# Mutating an antibody Fv against an XRE-family HTH domain

The target was the XRE-family helix-turn-helix (HTH) domain of a bacterial DNA-binding transcriptional regulator.

Target sequence: MGNTFFKEKIRRLREDKKLTMEQLAAEVNVTKSRVNMWENNGTVPRPDVLLKLARFFQVTTDDLLGNIPTTEENMRLNSIQRNLKKLTDSDLERAEAAMKLIFSDIWEEDMEKEEHGKL

Starting Fv, numbered sequentially along each chain: VH: QVQLQQSGSEMARPGASVKLPCKASGDDLDDVIFHWVKQRHGHGPEWIGNIDPEQGAANYAEKFKNKVTLTVDRSSRTVYMHLSRLTSEDSAVYYCTREKGQYGRLYWGQGTSLTVSS VL: DILMTQTPLSLPVSLGDQASISCRSSQNLQEGNVNNYLEWYLQRPGQSPKLLIYKASNRASGVPDRFSGSGSGTDFTLKISRVEAEDLGIYYCFQGLEIPETFGGGTKLEIK

Folding the sequences together gives this model.
Amino acid sequence: MGNTFFKEKIRRLREDKKLTMEQLAAEVNVTKSRVNMWENNGTVPRPDVLLKLARFFQVTTDDLLGNIPTTEENMRLNSIQRNLKKLTDSDLERAEAAMKLIFSDIWEEDMEKEEHGKL
Amino acid sequence: QVQLQQSGSEMARPGASVKLPCKASGDDLDDVIFHWVKQRHGHGPEWIGNIDPEQGAANYAEKFKNKVTLTVDRSSRTVYMHLSRLTSEDSAVYYCTREKGQYGRLYWGQGTSLTVSS
Amino acid sequence: DILMTQTPLSLPVSLGDQASISCRSSQNLQEGNVNNYLEWYLQRPGQSPKLLIYKASNRASGVPDRFSGSGSGTDFTLKISRVEAEDLGIYYCFQGLEIPETFGGGTKLEIK
């Protein structure tokens, strides 16, 4: 059950706020020993406690759990996605058309867009 | 009312293994940590290790890492301490206790007296 | 590992006396210069340990007010203002700051 990303992340977040393990435990109503197990064993708490941690540290549960893979491929995809989100709808259409042209051998139409149009 | 129910006495031969139960009643297993303590006759207590019953994560004192394994059965609300390769040095009373909140360890089992003899 | 040293090893008293037991740790028991992770336990003959004091100075639920804990950092004291018969037994200090958690060697409170 050990999550290496979670244990390193939660320790960093706690230390950045200059909290003791007991102070963090009190904030989310758990024992100090349980916080120790988060930070040393990588034990991930049940969802309601995980949400309390996310709210307290002002991060997402995905941030706590390391849902973003550390591979170079995924970093590149995330960067591309962030920049595409800055586009207007018309510019996004132009970008989609360009990508279809460049990668025509692998491009697939959006099945969700087609379904919503029928409803 | 929290109670930690342990077996009263256990007997074993050298080289065998034993499994000591600690059954929690009167409380949920959520937000608690169980600890185990060894006390040889005429000696002070020694901390053995702890376990998170929610997910089974455990820590051990270095002295006990190759002797003890802690497990949990959530369906029976029981934490187990497994002792292996028993010797006469393992003859002792073994206590379980419970940590909840920030208030110390109020609830202790009555202890299991383990006797290892040929 | 944190070494916990208790003095005296034996403390003979008469009923009604004040008793004082000392505990010294090899390392500072404060986390973040705030809480002292020091507990006191009484073990009566044939019984499991009973929590008396947690965080150096807080009495556990059901513990009489004749028990008090004090101290900080590495030096701690348990005092019993008026010893009663049920107070006889072995007292242990305990640190819960670091794994492995450790107990002191014990102080036997006994009748003169």
């Amino acid at each position: 059950m050990g999550n290496t990303f979670f244990k390193e992340k939660i320790r960093r977040l706690r230390e950045d706020k200059k909290l003791t393990m007991e102070q963090l435990a009190a904030e989310v109503n758990v024992t100090k020993s349980r916080v120790n197990m988060w930070e040393n064993n990588g034990t991930v708490p049940r969802p309601d406690v995980l949400l309390k941690l996310a709210r307290f540290f002002q991060v997402t549960t995905d941030d706590l759990l390391g849902n973003i893979p550390t591979t170079e491929e995924n970093m590149r995809l995330n960067s591309i996605q962030r920049n595409l989100k800055k586009l207007t709808d018309s510019d996004l259409e132009r970008a989609e058309a360009a990508m279809k042209l460049i990668f025509s051998d692998i491009w697939e139409e959006d099945m969700e867009k087609e379904e919503h149009g029928k409803l | 009312q929290v109670q930690l129910q342990q077996s009263g006495s256990e007997m074993a031969r050298p080289g065998a293994s034993v499994k000591l139960p600690c059954k929690a009643s009167g409380d949920d297993l959520d937000d608690v940590i169980f600890h185990w303590v060894k006390q040889r006759h005429g000696h002070g207590p020694e901390w053995i290790g702890n376990i998170d019953p929610e997910q089974g994560a455990a820590n051990y004192a270095e002295k006990f890492k190759n002797k003890v394994t802690l497990t949990v059965d959530r369906s029976s609300r029981t934490v187990y301490m497994h002792l292996s390769r028993l010797t006469s040095e393992d003859s002792a009373v073994y206590y379980c206790t419970r940590e909840k909140g920030q208030y110390g360890r109020l609830y202790w089992g009555q202890g299991t007296s383990l006797t290892v003899s040929s | 590992d944190i070494l916990m040293t208790q003095t005296p090893l034996s403390l003979p008293v008469s009923l009604g006396d004040q008793a004082s037991i000392s505990c010294r740790s090899s390392q500072n028991l404060q986390e973040g210069n705030v809480n002292n992770y020091l507990e006191w336990y009484l073990q009566r003959p044939g019984q499991s340990p009973k929590l008396l004091i947690y965080k150096a100075s807080n009495r556990a639920s059901g513990v009489p007010d004749r028990f008090s804990g004090s101290g900080s950092g590495t030096d701690f004291t348990l005092k019993i203002s008026r010893v009663e018969a049920e107070d006889l037994g072995i007292y242990y200090c305990f640190q819960g700051l670091e794994i492995p958690e450790t107990f002191g060697g014990g102080t036997k409170l006994e009748i003169k």

All structures and binding effects described here were computed by prediction, not measured in a laboratory.

## VL Glu31→Ile and Gly32→Leu

The predicted effect of this pair on binding was unfavorable relative to the starting design, the first baseline. In CDR-L1, Glu31 had rested against target Thr20 and Met21 and hydrogen-bonded to the Met21 backbone, while Gly32 grazed Thr20. Isoleucine cannot form that side-chain bond, which may have mattered, but the candidate could not be placed reliably on the target.

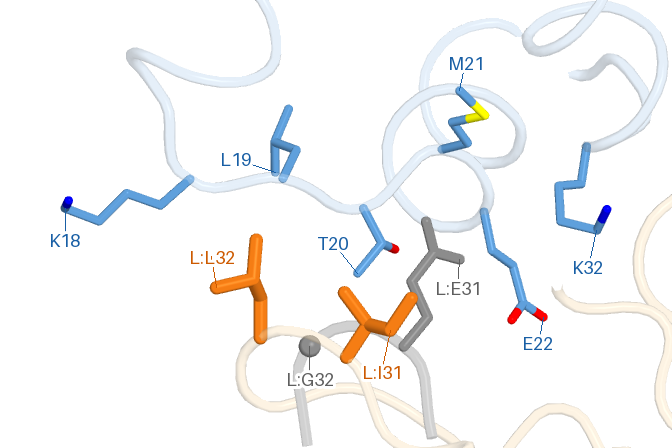
VL Glu31→Ile and Gly32→Leu near target Thr20 and Met21, with old side chains gray, new ones orange and target residues blue. Throughout, dashed lines are the polar contacts of just the one model drawn; the text goes by what most predictions agree on, which may be fewer bonds.

## VH Glu54→Asp, Gln55→Leu, Ala57→Phe and Asn59→Thr

Modelled binding for this CDR-H2 candidate showed a large loss against the baseline. Glu54 had formed a salt bridge with target Arg34, Gln55 had hydrogen-bonded to the target's Val44 backbone, and Asn59 to its Asn41. Shortening or removing these polar groups, with added bulk at position 57, plausibly disrupted the fit, though no dependable complex emerged.

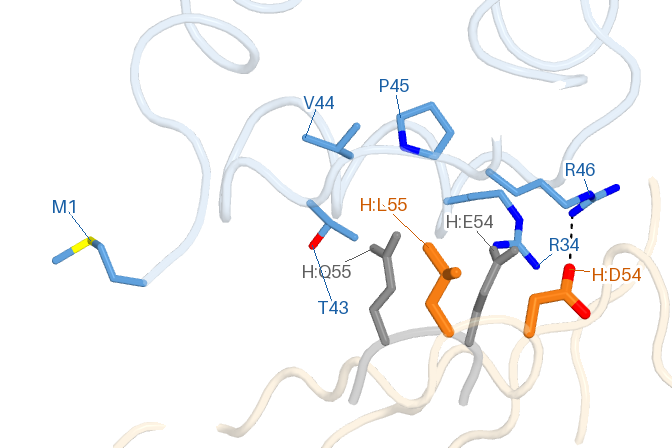
VH Glu54→Asp and Gln55→Leu near target Arg34, Val44 and Arg46.

## VH Glu54→Trp, Gln55→Glu, Gln102→Asn and VL Tyr37→Met

In silico, these mutations raised affinity, and the candidate became the baseline. VH Trp54 traded the salt bridge with target Arg34 for contact with target Arg46 and Pro47, while VH Glu55 lost the bond to the target's Val44 backbone. In CDR-H3, the shorter Asn102 left target Glu22 but kept the bond to the target's Val30 backbone and added one to that of Lys32.

VL Met37 still lay against target Glu22, without tyrosine's hydrogen bond. The backbone of VH Asp30 also engaged target Arg34 and Arg46. No single mutation could be credited.

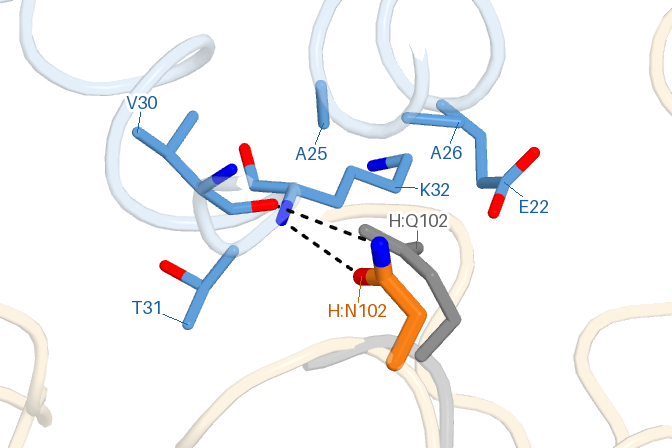
VH Gln102→Asn near target Glu22, Val30 and Lys32.

## VH Asp30→Ser, Asn59→Tyr, Gly101→Ala and VL Lys55→Ile

The computed effect on binding was strongly unfavorable. Isoleucine removed the charge with which VL Lys55 had paired with target Glu22, and tyrosine replaced the small VH Asn59 amide that had bonded to target Asn41. Either could have been costly, but the binding mode was too uncertain to tell.

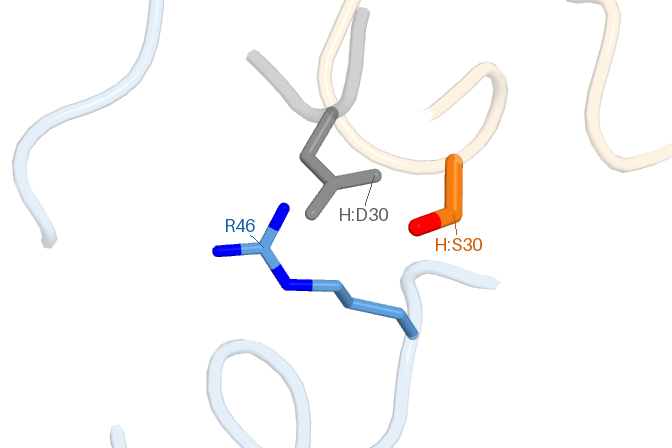
VH Asp30→Ser near target Arg46.

## VH Trp54→Glu and VL Val34→Gly

Predicted binding showed a gain, making this candidate the baseline. The restored VH Glu54 formed salt bridges with both target Arg34 and Arg46, and VH Asp31 gained one to Arg34, although VH Asp30 lost its contacts. VL Gly34 only skimmed target Thr20 and Gln23. Matching acids to the arginines was the likelier explanation, but the glycine may have contributed.

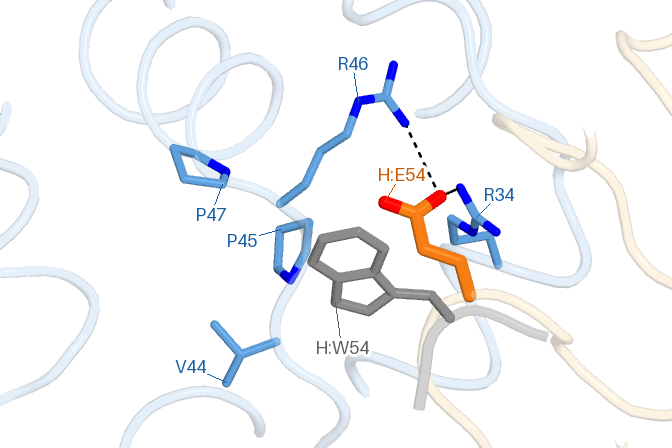
VH Trp54→Glu near target Arg34, Arg46 and Pro47.

## VH Asn50→Thr, Asn59→Val and VL Lys55→Arg, Leu97→Ser

In silico, this set lowered affinity sharply and gave no trustworthy complex. VH Asn50 had touched target Met37, and the VL Leu97 backbone had bonded to target Lys32. VL Arg55 kept a positive charge for target Glu22, but VH Val59 could not reproduce the hydrogen bond to target Asn41, one possible cause.

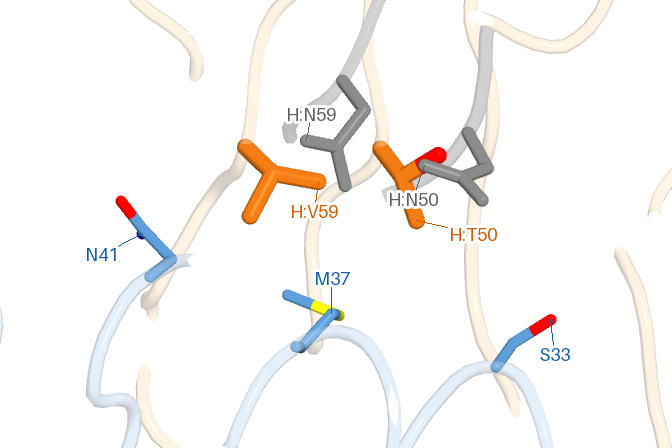
VH Asn59→Val and Asn50→Thr near target Ser33, Met37 and Asn41.

## VH Ile33→Val, Asn50→Lys and VL Gly32→Met, Gly34→Tyr

The predicted effect on binding was markedly unfavorable. In CDR-H1, Ile33 had lain across target Ser33, Arg34 and Met37, whereas the smaller valine reached only Ser33. VH Asp52 also lost touch with target Met37.

VH Lys50 added a hydrogen bond to target Ser33, and both enlarged VL residues met target Thr20. These additions apparently could not offset the poorer fit against the target's helix.

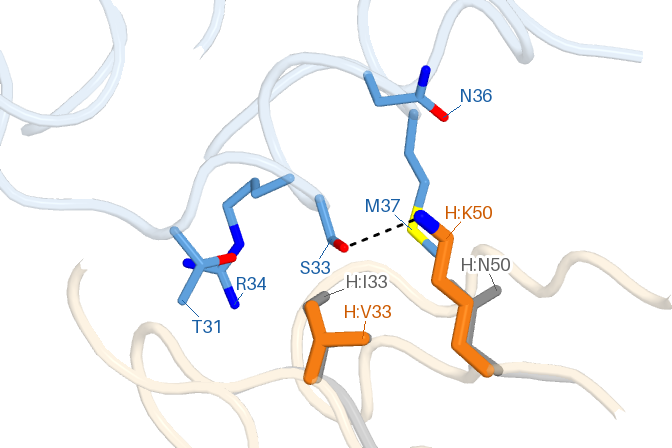
VH Ile33→Val and Asn50→Lys near target Ser33, Arg34 and Met37.

## VH Val32→Tyr

Modelled binding for VH Val32→Tyr showed a loss relative to the baseline. Tyrosine, like valine, made only glancing contact with target Arg34. The VH Asp30 backbone gained a bond to that arginine, but VH Asp31 lost its salt bridge to it, suggesting that the ring unsettled CDR-H1.

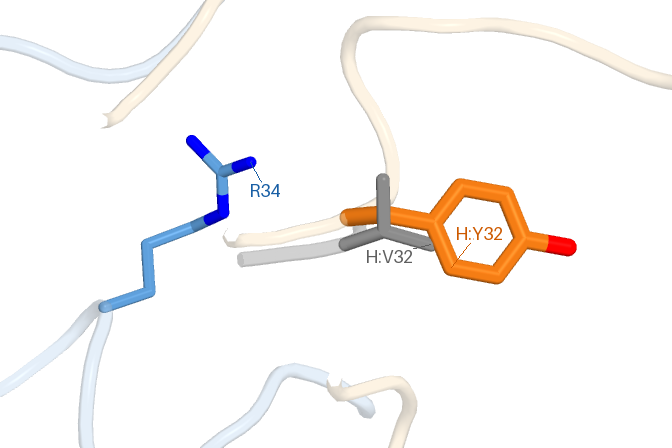
VH Val32→Tyr near target Arg34.

## VH Ile51→Val and VL Gly34→Lys

In silico, this pair lowered affinity. VH position 51 remained marginal to target Met37, while VL Lys34 made fuller contact with target Thr20 and Gln23 than glycine had. The contacts did not explain the decline.

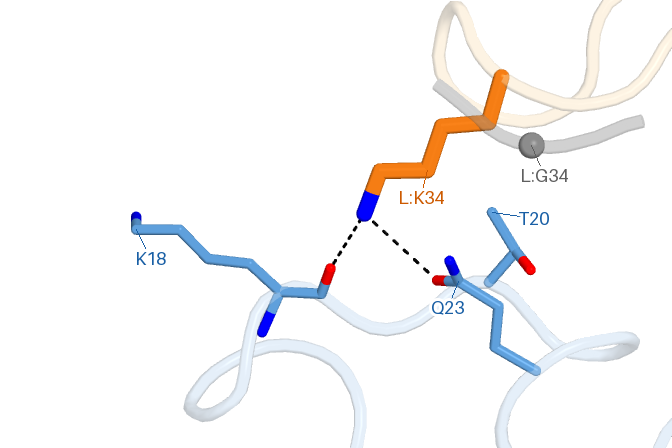
VL Gly34→Lys near target Lys18, Thr20 and Gln23.

## VH Asn50→Arg, Asp52→Val, Gly101→Phe and VL Asn33→Ser

The computed effect on binding was strongly unfavorable, with no credible placement. VH Asp52 had bridged to target Arg34 and touched target Met37. Removing that acid while introducing a nearby arginine probably suited this positive patch poorly, though the bulk of VH Phe101 could also have interfered.

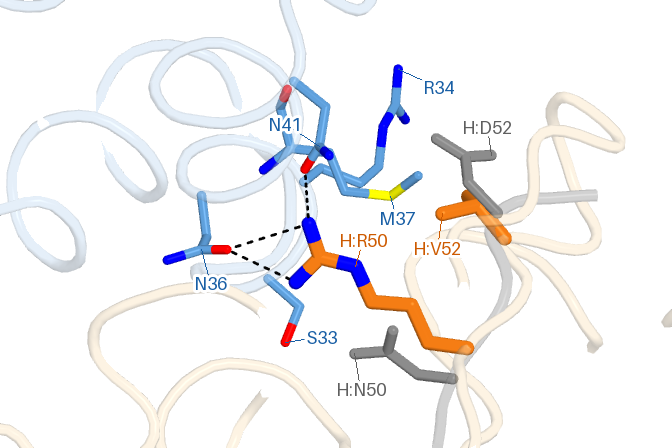
VH Asn50→Arg and Asp52→Val near target Arg34 and Met37.

## VH Val32→Trp and Ala57→Thr

Predicted binding fell below the baseline. The Trp32 backbone bonded to target Arg34, and Thr57 exchanged alanine's contact with target Met37 for a hydrogen bond to target Thr43. However, VH Asp31 lost its salt bridge to target Arg34, and VH Glu54 lost its bridges to both arginines. The new hydrogen bonds seemed a poor trade for those charge pairs.

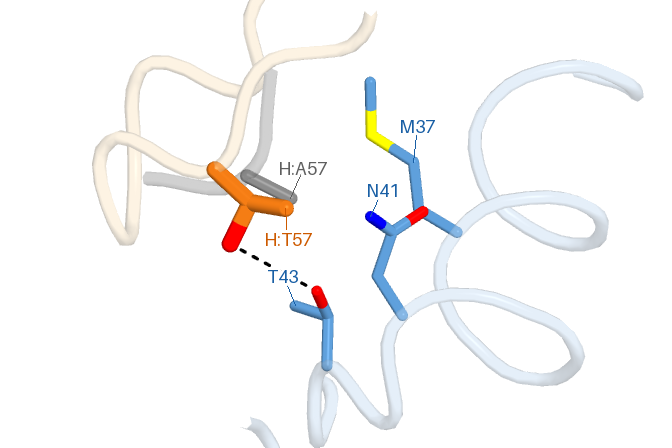
VH Ala57→Thr near target Met37, Asn41 and Thr43.

## VH Asp30→Phe, Asp31→Glu, His35→Gln and VL Leu97→Glu

In silico, these mutations greatly lowered affinity and left the complex unresolved. VH Asp31 had paired with target Arg34 and Arg46, whereas VH Asp30 and His35 had made little or no contact. Glutamate kept the charge at position 31 but lengthened its reach, which may have spoiled the geometry. The other mutations could not be ruled out.

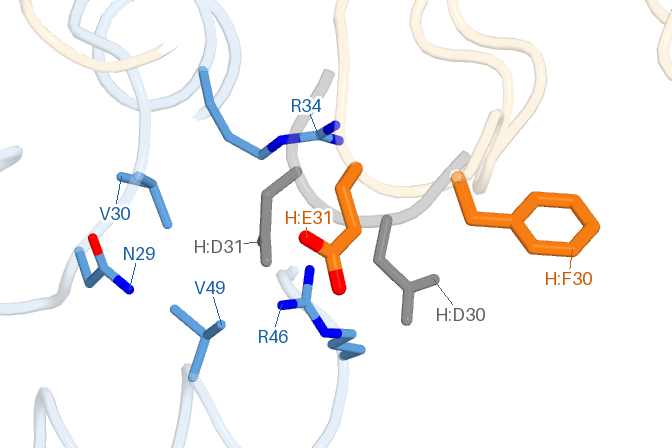
VH Asp31→Glu and Asp30→Phe near target Arg34 and Arg46.

## VH Ile33→Tyr

The predicted effect of VH Ile33→Tyr alone was severely unfavorable. Isoleucine had fitted against target Ser33, Arg34 and Met37, and with tyrosine no reliable arrangement was found. The ring was probably too large for this snug site.

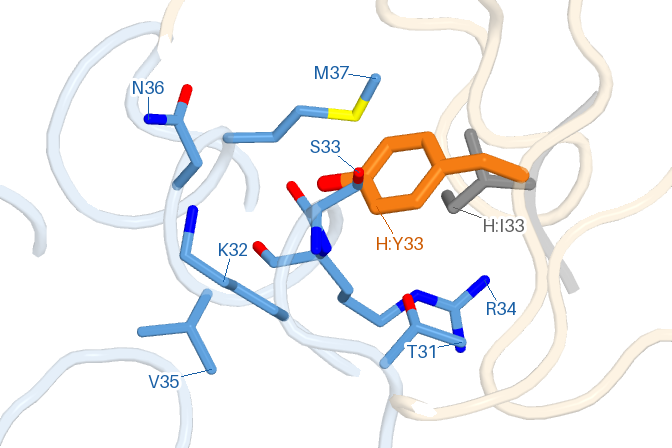
VH Ile33→Tyr, overlaid on the baseline's pose, near target Ser33, Arg34 and Met37.

## VH Val32→Gln

Modelled binding for VH Val32→Gln was about level with the baseline, which was retained. Glutamine stayed peripheral to target Arg34, and the surrounding salt bridges survived. A flexible side chain seemed easier to accommodate here than an aromatic one.

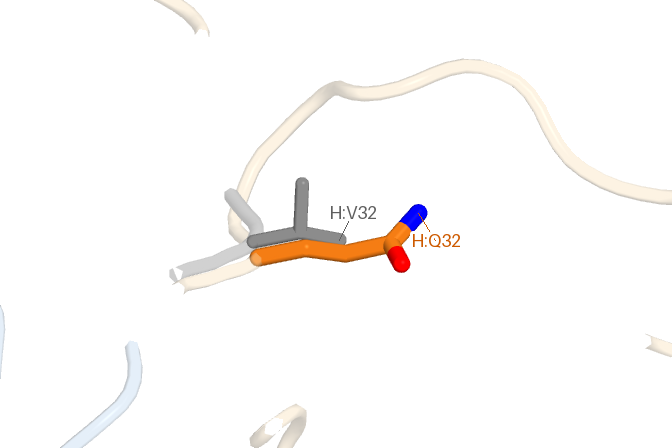
VH Val32→Gln, with no target residue close enough to be drawn.

## VH Asp31→Pro

In silico, VH Asp31→Pro cut affinity steeply. The salt bridges to target Arg34 and Arg46 gave way to a faint contact with target Thr31. Elsewhere, VH Glu99 lost its bond to the target's Ser33 backbone and VH Asn50 left target Met37, although VL Glu31 gained contact with target Lys32. Both the missing charge and proline's rigid backbone may have been responsible.

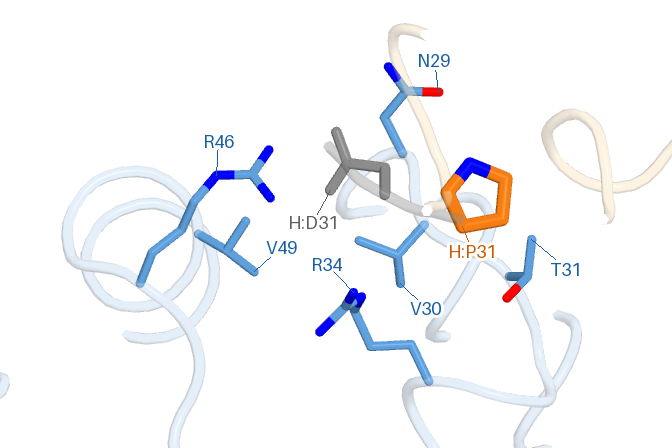
VH Asp31→Pro near target Thr31, Arg34 and Arg46.

## VH Ile51→Asn

The computed effect of VH Ile51→Asn on binding was favorable, and this candidate became the baseline. Asparagine only brushed target Met37, as isoleucine had, and neighboring VH Asn50 lost its contact with that residue. The contacts did not account for the gain, which may have reflected a subtle adjustment of CDR-H2.

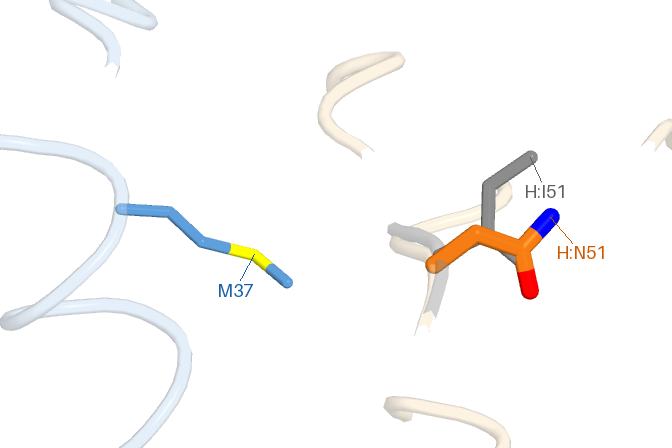
VH Ile51→Asn near target Met37.

## VH Asp31→Leu, Ile33→Leu, Glu55→Ile and VL Gly34→Asp

Predicted binding showed a large loss, and the candidate had no convincing position on the target. In the baseline, VH Glu55 had bridged to target Arg34, hydrogen-bonded to target Trp38 and touched target Pro45. Replacing it and VH Asp31 with hydrophobic residues likely weakened recognition of the arginines, while VH Leu33 changed the shape facing target Ser33 and Met37.

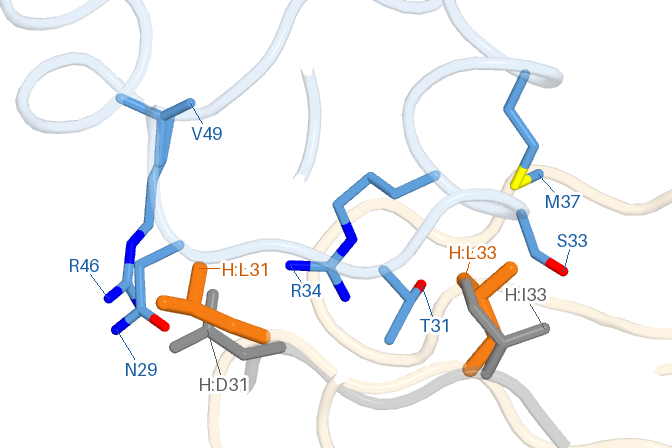
VH Asp31→Leu and Ile33→Leu near target Arg34, Met37 and Arg46.

## The final design

The best design carried VH Ile51→Asn, Gln55→Glu and Gln102→Asn, with VL Val34→Gly and Tyr37→Met. Its predicted binding was far better than that of the starting Fv, with moderate confidence in the modelled interface.

Final sequence: VH: QVQLQQSGSEMARPGASVKLPCKASGDDLDDVIFHWVKQRHGHGPEWIGNNDPEEGAANYAEKFKNKVTLTVDRSSRTVYMHLSRLTSEDSAVYYCTREKGNYGRLYWGQGTSLTVSS VL: DILMTQTPLSLPVSLGDQASISCRSSQNLQEGNGNNMLEWYLQRPGQSPKLLIYKASNRASGVPDRFSGSGSGTDFTLKISRVEAEDLGIYYCFQGLEIPETFGGGTKLEIK

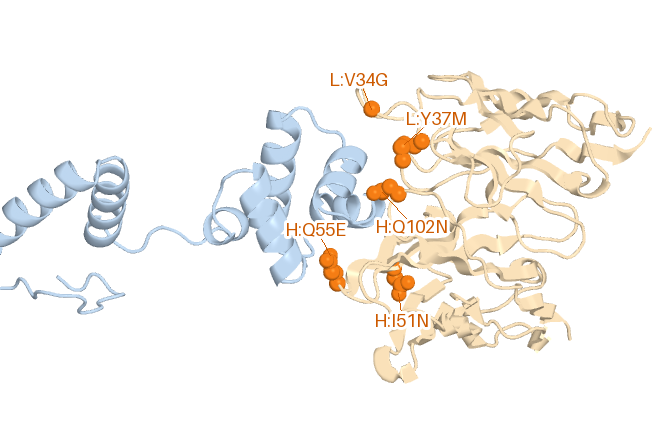
The final complex, with the target pale blue, the binder pale orange and side chains that differ from the start as orange spheres.

## What this target wants from a binder

The predictions favored a cluster of acids facing target Arg34 and Arg46. VH Asp31 and Glu54 paired with both, and VH Asp52 and Glu55 with Arg34. Beside them, the target's helix at Ser33 and Met37 appeared to suit a medium-sized branched hydrophobe at VH Ile33. Every candidate altering VH Asp31 or Ile33 fared much worse, including the single mutants.

Polar groups completed the modelled interface. VH Asn59 bonded to target Asn41, VH Glu99 to target Ser33, and VH Asn102 to the target's Val30 and Lys32 backbone. VL Glu31 bonded to the target's Met21 and Glu22 backbone, VL Asn35 and the positive VL Lys55 met target Glu22, and the VL Gly96 and Leu97 backbones held target Lys32. These positions were changed only in combination or not at all, so their individual importance remained uncertain.

The predictions argued against aromatic residues at VH 32 and 33, proline at VH 31, and trading the arginine salt bridges for other contacts. More tentatively, they favored keeping VH Asn50 and Asn59, and glycine at VL 32 and 34, where larger side chains could touch more of the target without the candidate improving.